Interviewer: The target is a DUF3006 domain-containing protein from Bacillota: MRYIVDRQENGQFLLLGENGDRLLLSPDQINGRAHEGAVVDRSEDGVFTVNLEAEHTLRQEAKDTLQRLFQRSKDS

The starting nanobody, numbered sequentially along its chain, is: QVQLVESGGGLVRTGGSLRLSCAASGSSVSDEPRKWYRQAPGLQREWIATISRLGIVFYASSVEGRFTGSRENEETVYLYLNNLEPEDTAVYYCEVWSMSEQVSYWGQGTQVTVSS

Computed backbone of the complex, before any changes:
Amino acid sequence: MRYIVDRQENGQFLLLGENGDRLLLSPDQINGRAHEGAVVDRSEDGVFTVNLEAEHTLRQEAKDTLQRLFQRSKDS
Amino acid sequence: QVQLVESGGGLVRTGGSLRLSCAASGSSVSDEPRKWYRQAPGLQREWIATISRLGIVFYASSVEGRFTGSRENEETVYLYLNNLEPEDTAVYYCEVWSMSEQVSYWGQGTQVTVSS
């Protein structure tokens, strides 16, 4: 199951699932260093792991979307 | 003070297209992910799309390839409905979840009716 890290706030990551789920996870619930725009895979055992390869592939396939993903929308 | 308004529904023939909008106001929700659901009479509400704050969109398999979600700005997202079929007839709802408040807000819905 694939998730995208939408944002990190107050020590929590908001994850959005490809199945429509929404999850709040703290850093100790995720294997690897998560960041905004990261891909996080959930195993059959419920273990969440950062997938840098999948993130790289996503960036290559969606350059315009990738630009928007890394745009700092909250700089105001 | 949160307000969520869907619009853009209507009557369209099979194969037609519509654009739905979801506008959210309120500082706690305006820059949050949006989800689109739909509910046909007598059926459970069905998740159909998630539009992230950063513009990434996930789709339910039932609409993938036909529907396109996009974020216009912090307040407004769109759902483009293409190649509509009678089975797409439903009330379409937008939902926003406030991370700061940890609650969901829903709009009143917009009716989409697809005729043969």

Designer: All structures and effects on binding here are computed predictions, not measured results.

Interviewer: Imagine changing the binder's threonine 50 to serine and phenylalanine 58 to valine, both in CDR2. How does affinity compare?

Designer: It is predicted to be roughly unchanged, so the starting design remains the current lead. Ser50 gives up packing on target Leu16. Val58 keeps target Ile4 and Glu18 but no longer reaches Leu16 or Gly17. New packing elsewhere, including binder Trp47 on target Glu18, may compensate.

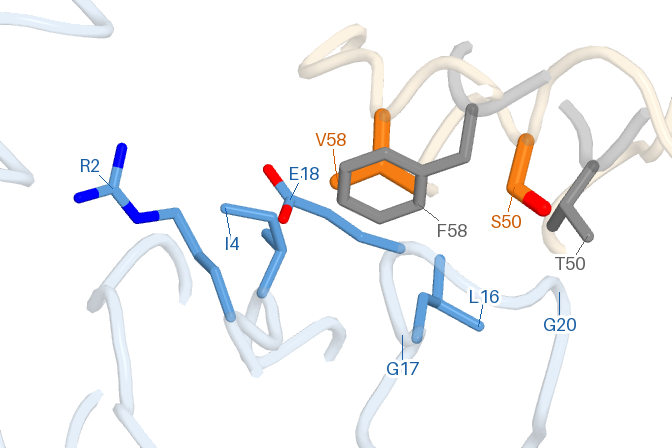
Phenylalanine 58 to valine and threonine 50 to serine near target Ile4, Leu16 and Glu18, with old side chains gray, new ones orange and target residues blue. Throughout, dashed lines are the polar contacts of just the one model drawn; the text counts only contacts that most of the models share.

Interviewer: Is phenylalanine 58 to tyrosine, with glutamate 95 to aspartate in CDR3, better, worse or the same?

Designer: Far worse, with no reliable binding mode predicted. Phe58 lies against the target's strands, and Glu95 forms a salt bridge with target Arg22. The added hydroxyl may fit poorly, or the shorter acid may fall short, but the effects can't be separated.

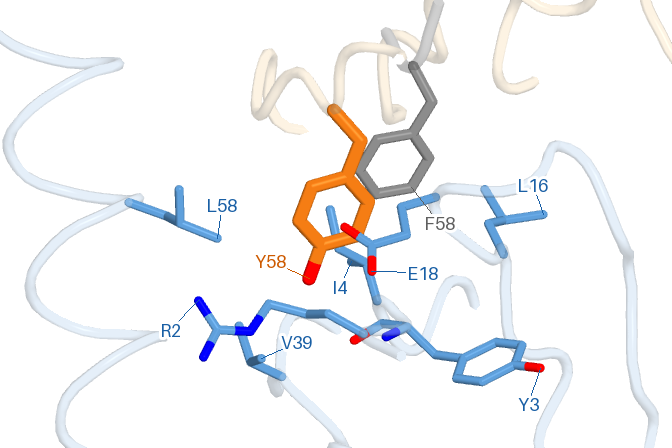
Phenylalanine 58 to tyrosine, with target Ile4, Leu16 and Glu18.

Interviewer: Does arginine 53 to glutamate, in CDR2, damage binding?

Designer: It does; predicted binding suffers. Arg53 forms salt bridges with target Asp6 and Glu36. Glutamate retains a backbone hydrogen bond to Asp6 but puts negative charge beside both acids, probably turning attraction into repulsion.

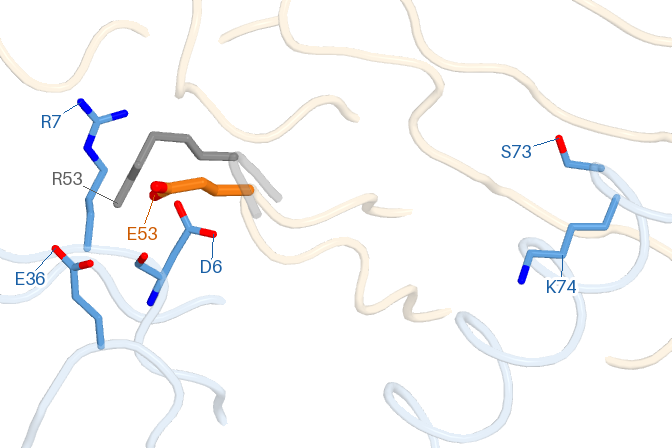
Arginine 53 to glutamate, with target Asp6, Arg7 and Glu36.

Interviewer: Suppose CDR2 takes serine 52 to arginine and leucine 54 to isoleucine. What happens to affinity?

Designer: It is expected to fall. Where serine only grazes target Asp6 and Leu16, Arg52 forms a salt bridge with the first and packs against the second. However, Ile54 loses leucine's light contact with target Asp6 and Gly37, and binder Arg53 loses its hydrogen bonds to Asp6 and its bridge to Glu36. The new interaction seems to come at a neighbor's expense.

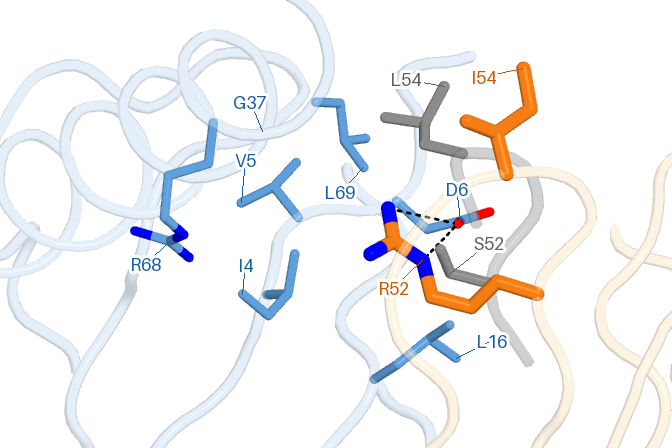
Serine 52 to arginine and leucine 54 to isoleucine, with target Asp6, Leu16 and Gly37.

Interviewer: How does leucine 54 to tyrosine, with glutamine 102 to tryptophan in CDR3, compare with the current lead?

Designer: About the same in the prediction, so neither is kept. Tyr54 reaches further than leucine, packing against target Ile4, Asp6, Glu36 and Gly37 and hydrogen bonding to the Asp6 backbone. Trp102 loses glutamine's faint contact with target Gln12 and Leu24. The binder also shifts, breaking Arg53's bridge to target Glu36, so gains and losses may cancel.

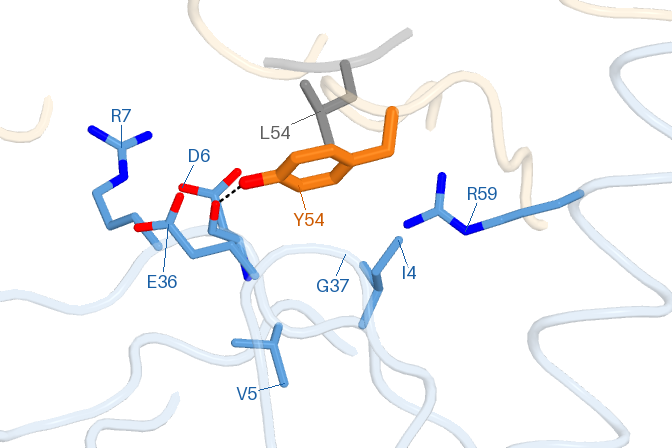
Leucine 54 to tyrosine, with target Ile4, Asp6, Glu36 and Gly37.

Interviewer: Is binding harmed by arginine 53 to asparagine, plus serine 104 to glutamate in CDR3?

Designer: No, modelled binding is stable, and the current lead stands. Asn53 gives up the salt bridges but keeps its backbone hydrogen bond to target Asp6. Glu104 finds no lasting partner, whereas serine brushes target Arg22. A neutral residue at 53 seems easier to accommodate beside the target's acids than a negative one.

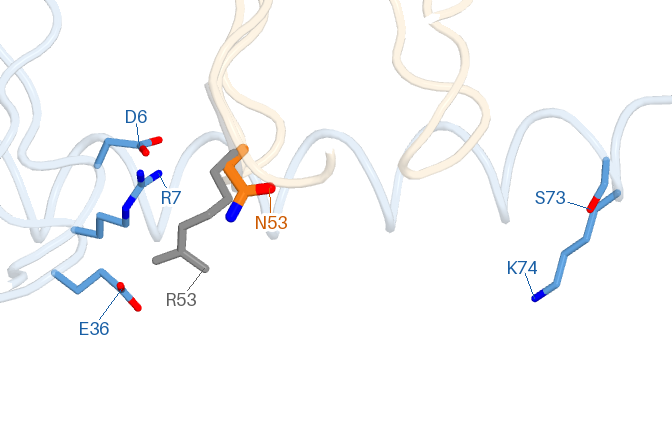
Arginine 53 to asparagine, with target Asp6, Arg7 and Glu36.

Interviewer: Picture glutamine 102 to tryptophan alone. Where does affinity go?

Designer: Down, by prediction. The ring now packs against target Leu24, but the binder shifts, Trp97 loses that same leucine, and Met99 loses target Gln12. The bulky newcomer may displace its CDR3 neighbors. This also hints that Tyr54 offsets a cost in the earlier pair.

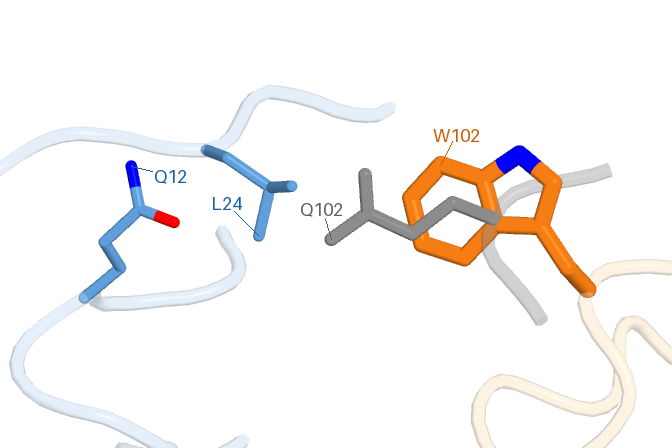
Glutamine 102 to tryptophan, with target Gln12 and Leu24.

Interviewer: Is isoleucine 56 to serine in CDR2, with serine 104 to glycine, better, worse or the same?

Designer: Worse, as computed. Ile56 packs against target Ile4, which the small, polar serine hardly reaches, and Gly104 loses the light touch on target Arg22. Lost hydrophobic packing is a plausible cause, though neither substitution is isolated.

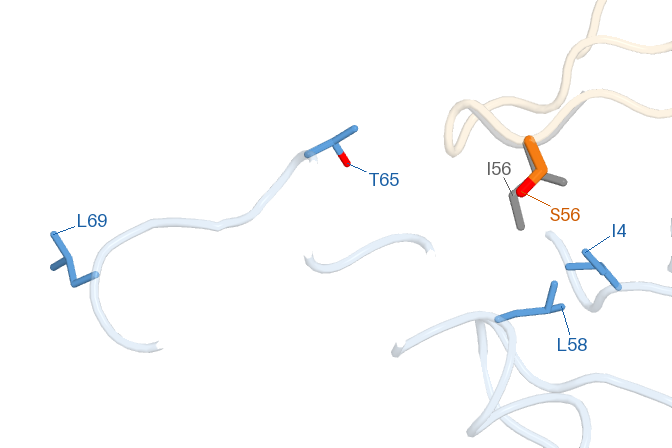
Isoleucine 56 to serine, with target Ile4 and Leu58.

Interviewer: Does serine 52 to glycine damage binding?

Designer: It doesn't; predicted binding improves, and this becomes the current lead. Glycine, like serine, only skims target Asp6 and Leu16, while binder Leu54 gains packing on target Glu36. The contacts explain little, but removing the side chain may let CDR2 settle more comfortably.

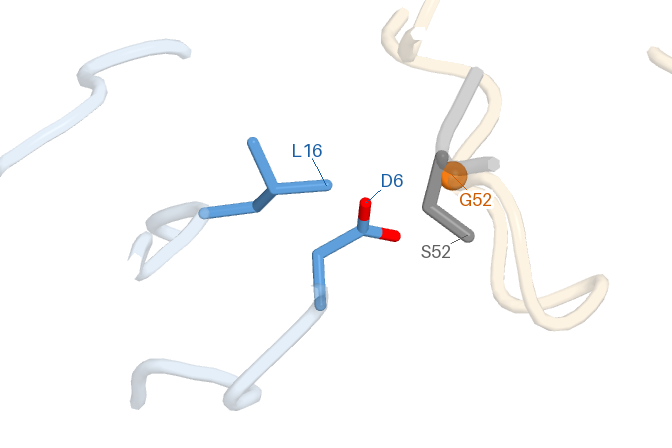
Serine 52 to glycine, with target Asp6 and Leu16.

Interviewer: Imagine aspartate 31 to proline and proline 33 to tryptophan, both in CDR1. How does affinity compare?

Designer: It is predicted to be far lower, and no dependable arrangement emerges. In the current lead, Asp31 forms a salt bridge with target Arg7, and Pro33 rests against target Asp6, Leu14 and Leu16. Proline removes that charge and constrains the backbone, while tryptophan may be too large for its site.

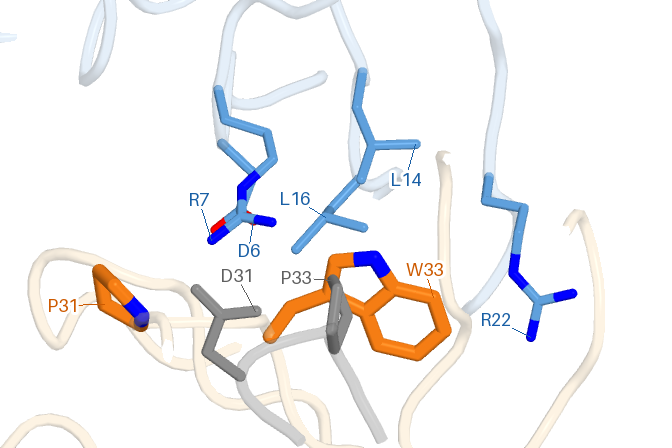
Proline 33 to tryptophan and aspartate 31 to proline, with target Asp6, Arg7, Leu14 and Leu16.

Interviewer: Is phenylalanine 58 to proline better, worse or the same?

Designer: Far worse in the prediction. Of phenylalanine's packing on target Ile4, Leu16, Gly17 and Glu18, only Glu18 remains. Since the design with valine tolerates reduced packing, proline probably does further harm by distorting the binder's backbone.

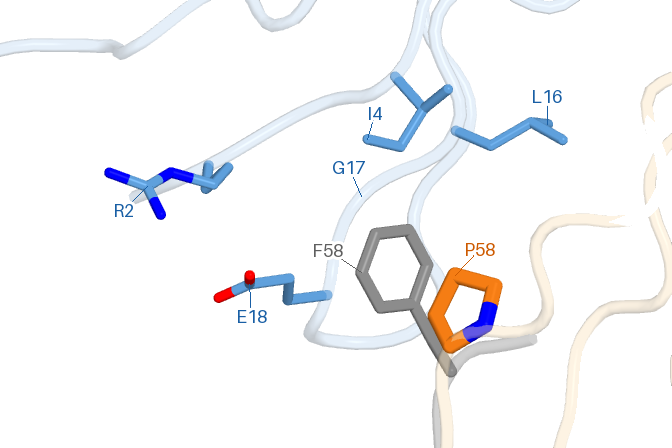
Phenylalanine 58 to proline, with target Ile4, Leu16, Gly17 and Glu18.

Interviewer: Does leucine 54 to aspartate, with methionine 99 to leucine in CDR3, hurt binding?

Designer: It does; predicted binding suffers badly, and the binder's placement is uncertain. Leu54 lies against target Asp6 and Glu36, where another acid would likely be repelled. Flexible Met99 fits against target Arg7, Glu9, Leu14 and Leu24, a surface that branched leucine may not follow. Either could be responsible.

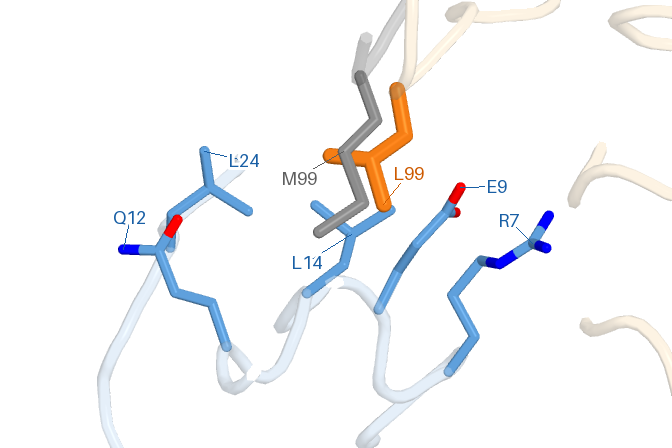
Methionine 99 to leucine, with target Arg7, Glu9, Leu14 and Leu24.

Interviewer: Consider leucine 54 to phenylalanine with serine 104 to aspartate. What happens to affinity?

Designer: It is predicted to rise, and both join Gly52 in the current lead. Phe54 extends leucine's packing on target Asp6 and Glu36 to Gly37. Asp104 turns serine's hydrogen bond with target Arg22 into a salt bridge. Binder Glu32 loses its bridge to target Arg7, while Asp31 gains a backbone hydrogen bond there. Both substitutions look useful, but they share the credit.

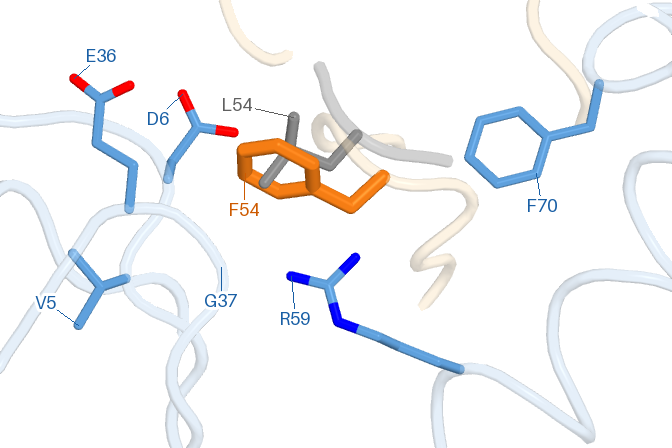
Leucine 54 to phenylalanine, the old binder laid onto the new pose, with target Asp6, Glu36 and Gly37.

Interviewer: How does glycine 52 to serine, with tryptophan 97 to phenylalanine in CDR3, fare?

Designer: Worse, as modelled. Trp97 covers target Leu14, Arg22 and Leu24, whereas the smaller ring keeps only Arg22. Ser52 now packs against target Ile4, but binder Asp31 loses target Arg7 and Pro33 loses Leu14. Reversing the helpful glycine substitution could account for some or all of the decline.

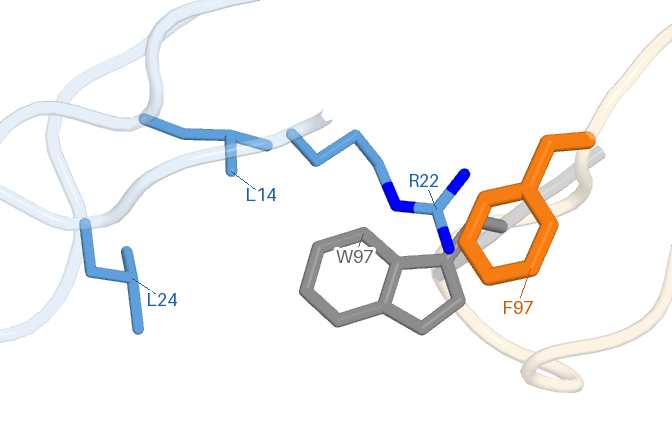
Tryptophan 97 to phenylalanine, with target Leu14, Arg22 and Leu24.

Interviewer: Is binding damaged by tryptophan 97 to tyrosine and glutamate 101 to arginine, both in CDR3?

Designer: No, it is expected to hold steady, and the current lead stays. Tyr97 loses target Leu24 but still covers Leu14 and Arg22, which appears sufficient. Position 101 has no persistent target contact with either charge.

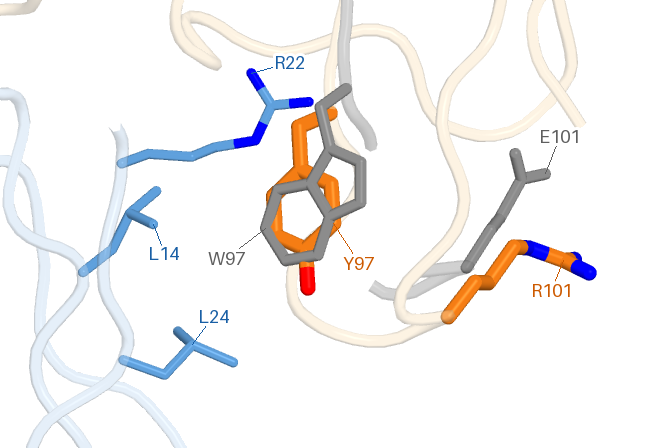
Tryptophan 97 to tyrosine and glutamate 101 to arginine, with target Leu14, Arg22 and Leu24.

Interviewer: Suppose we take aspartate 31 to leucine and phenylalanine 58 to isoleucine. How does affinity compare?

Designer: It is far lower by prediction. Ile58 keeps phenylalanine's packing partners, but Leu31 loses the salt bridge and backbone hydrogen bond to target Arg7. Binder Glu32 picks up that bridge, yet the binder shifts and Arg53 loses contacts with target Asp6 and Glu36. That points toward losing Asp31, without clearing isoleucine.

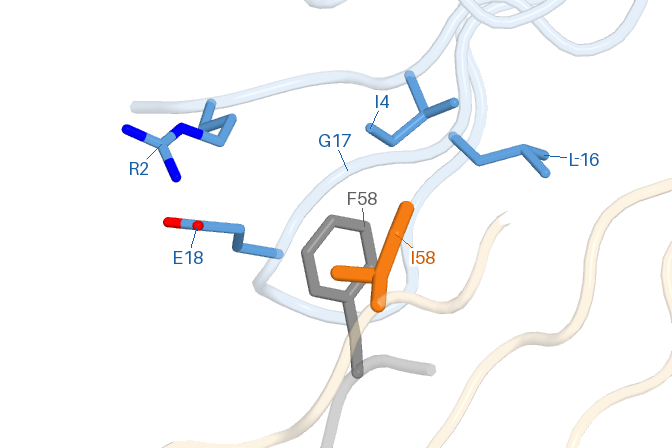
Phenylalanine 58 to isoleucine, with target Ile4, Leu16, Gly17 and Glu18.

Interviewer: Is glutamate 32 to glycine with proline 33 to serine, in CDR1, better, worse or the same?

Designer: Better in the prediction, so both are kept. Glu32 only brushes target Arg7, leaving little to lose. Ser33 trades proline's packing on target Asp6, Leu14 and Leu16 for hydrogen bonds to Asp6 through its backbone and side chain, which proline cannot donate. Glycine may help the loop adjust. Binder Ile56 also gains packing on target Leu58 and Arg59, though Asp31 and Arg53 lose hydrogen bonds made by their backbones.

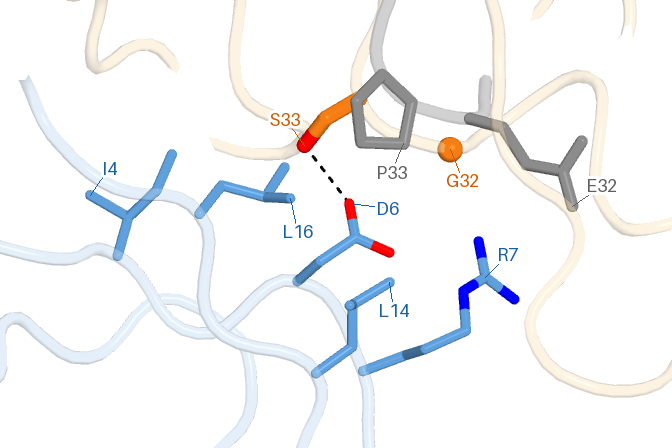
Proline 33 to serine and glutamate 32 to glycine, with target Asp6, Arg7, Leu14 and Leu16.

Interviewer: Which design is best overall?

Designer: That one, with Gly32, Ser33, Gly52, Phe54 and Asp104. It is predicted to bind far better than the start, with a confidently modelled interface: QVQLVESGGGLVRTGGSLRLSCAASGSSVSDGSRKWYRQAPGLQREWIATIGRFGIVFYASSVEGRFTGSRENEETVYLYLNNLEPEDTAVYYCEVWSMSEQVDYWGQGTQVTVSS

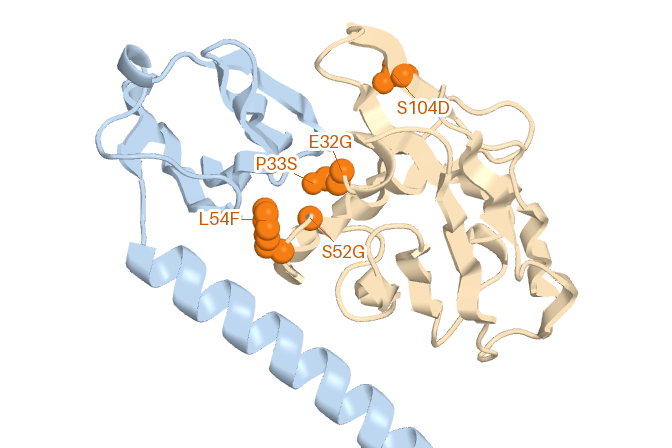
The final complex, target pale blue and binder pale orange, with side chains that differ from the start as orange spheres.

Interviewer: What does this target want from a binder?

Designer: The predictions favor hydrophobic coverage of its strands, supported by matched charges. Binder Ile56 and Phe58 cover the region around target Ile4, while Trp97 and Met99 cover Leu14 and Leu24, with tyrosine apparently tolerated at 97. Aspartates at binder 31 and 104 pair with target Arg7 and Arg22. Around target Asp6 and Glu36, the favored binder has a small hydrogen bond donor at 33, glycine at 52, arginine at 53 and an aromatic ring at 54.

The clearest things to avoid, each seen alone, are glutamate at binder 53, proline at 58 and tryptophan at 102. Paired substitutions also argue, less firmly, against removing Asp31, adding bulk at 33 or 52, placing an acid at 54, or shrinking Ile56.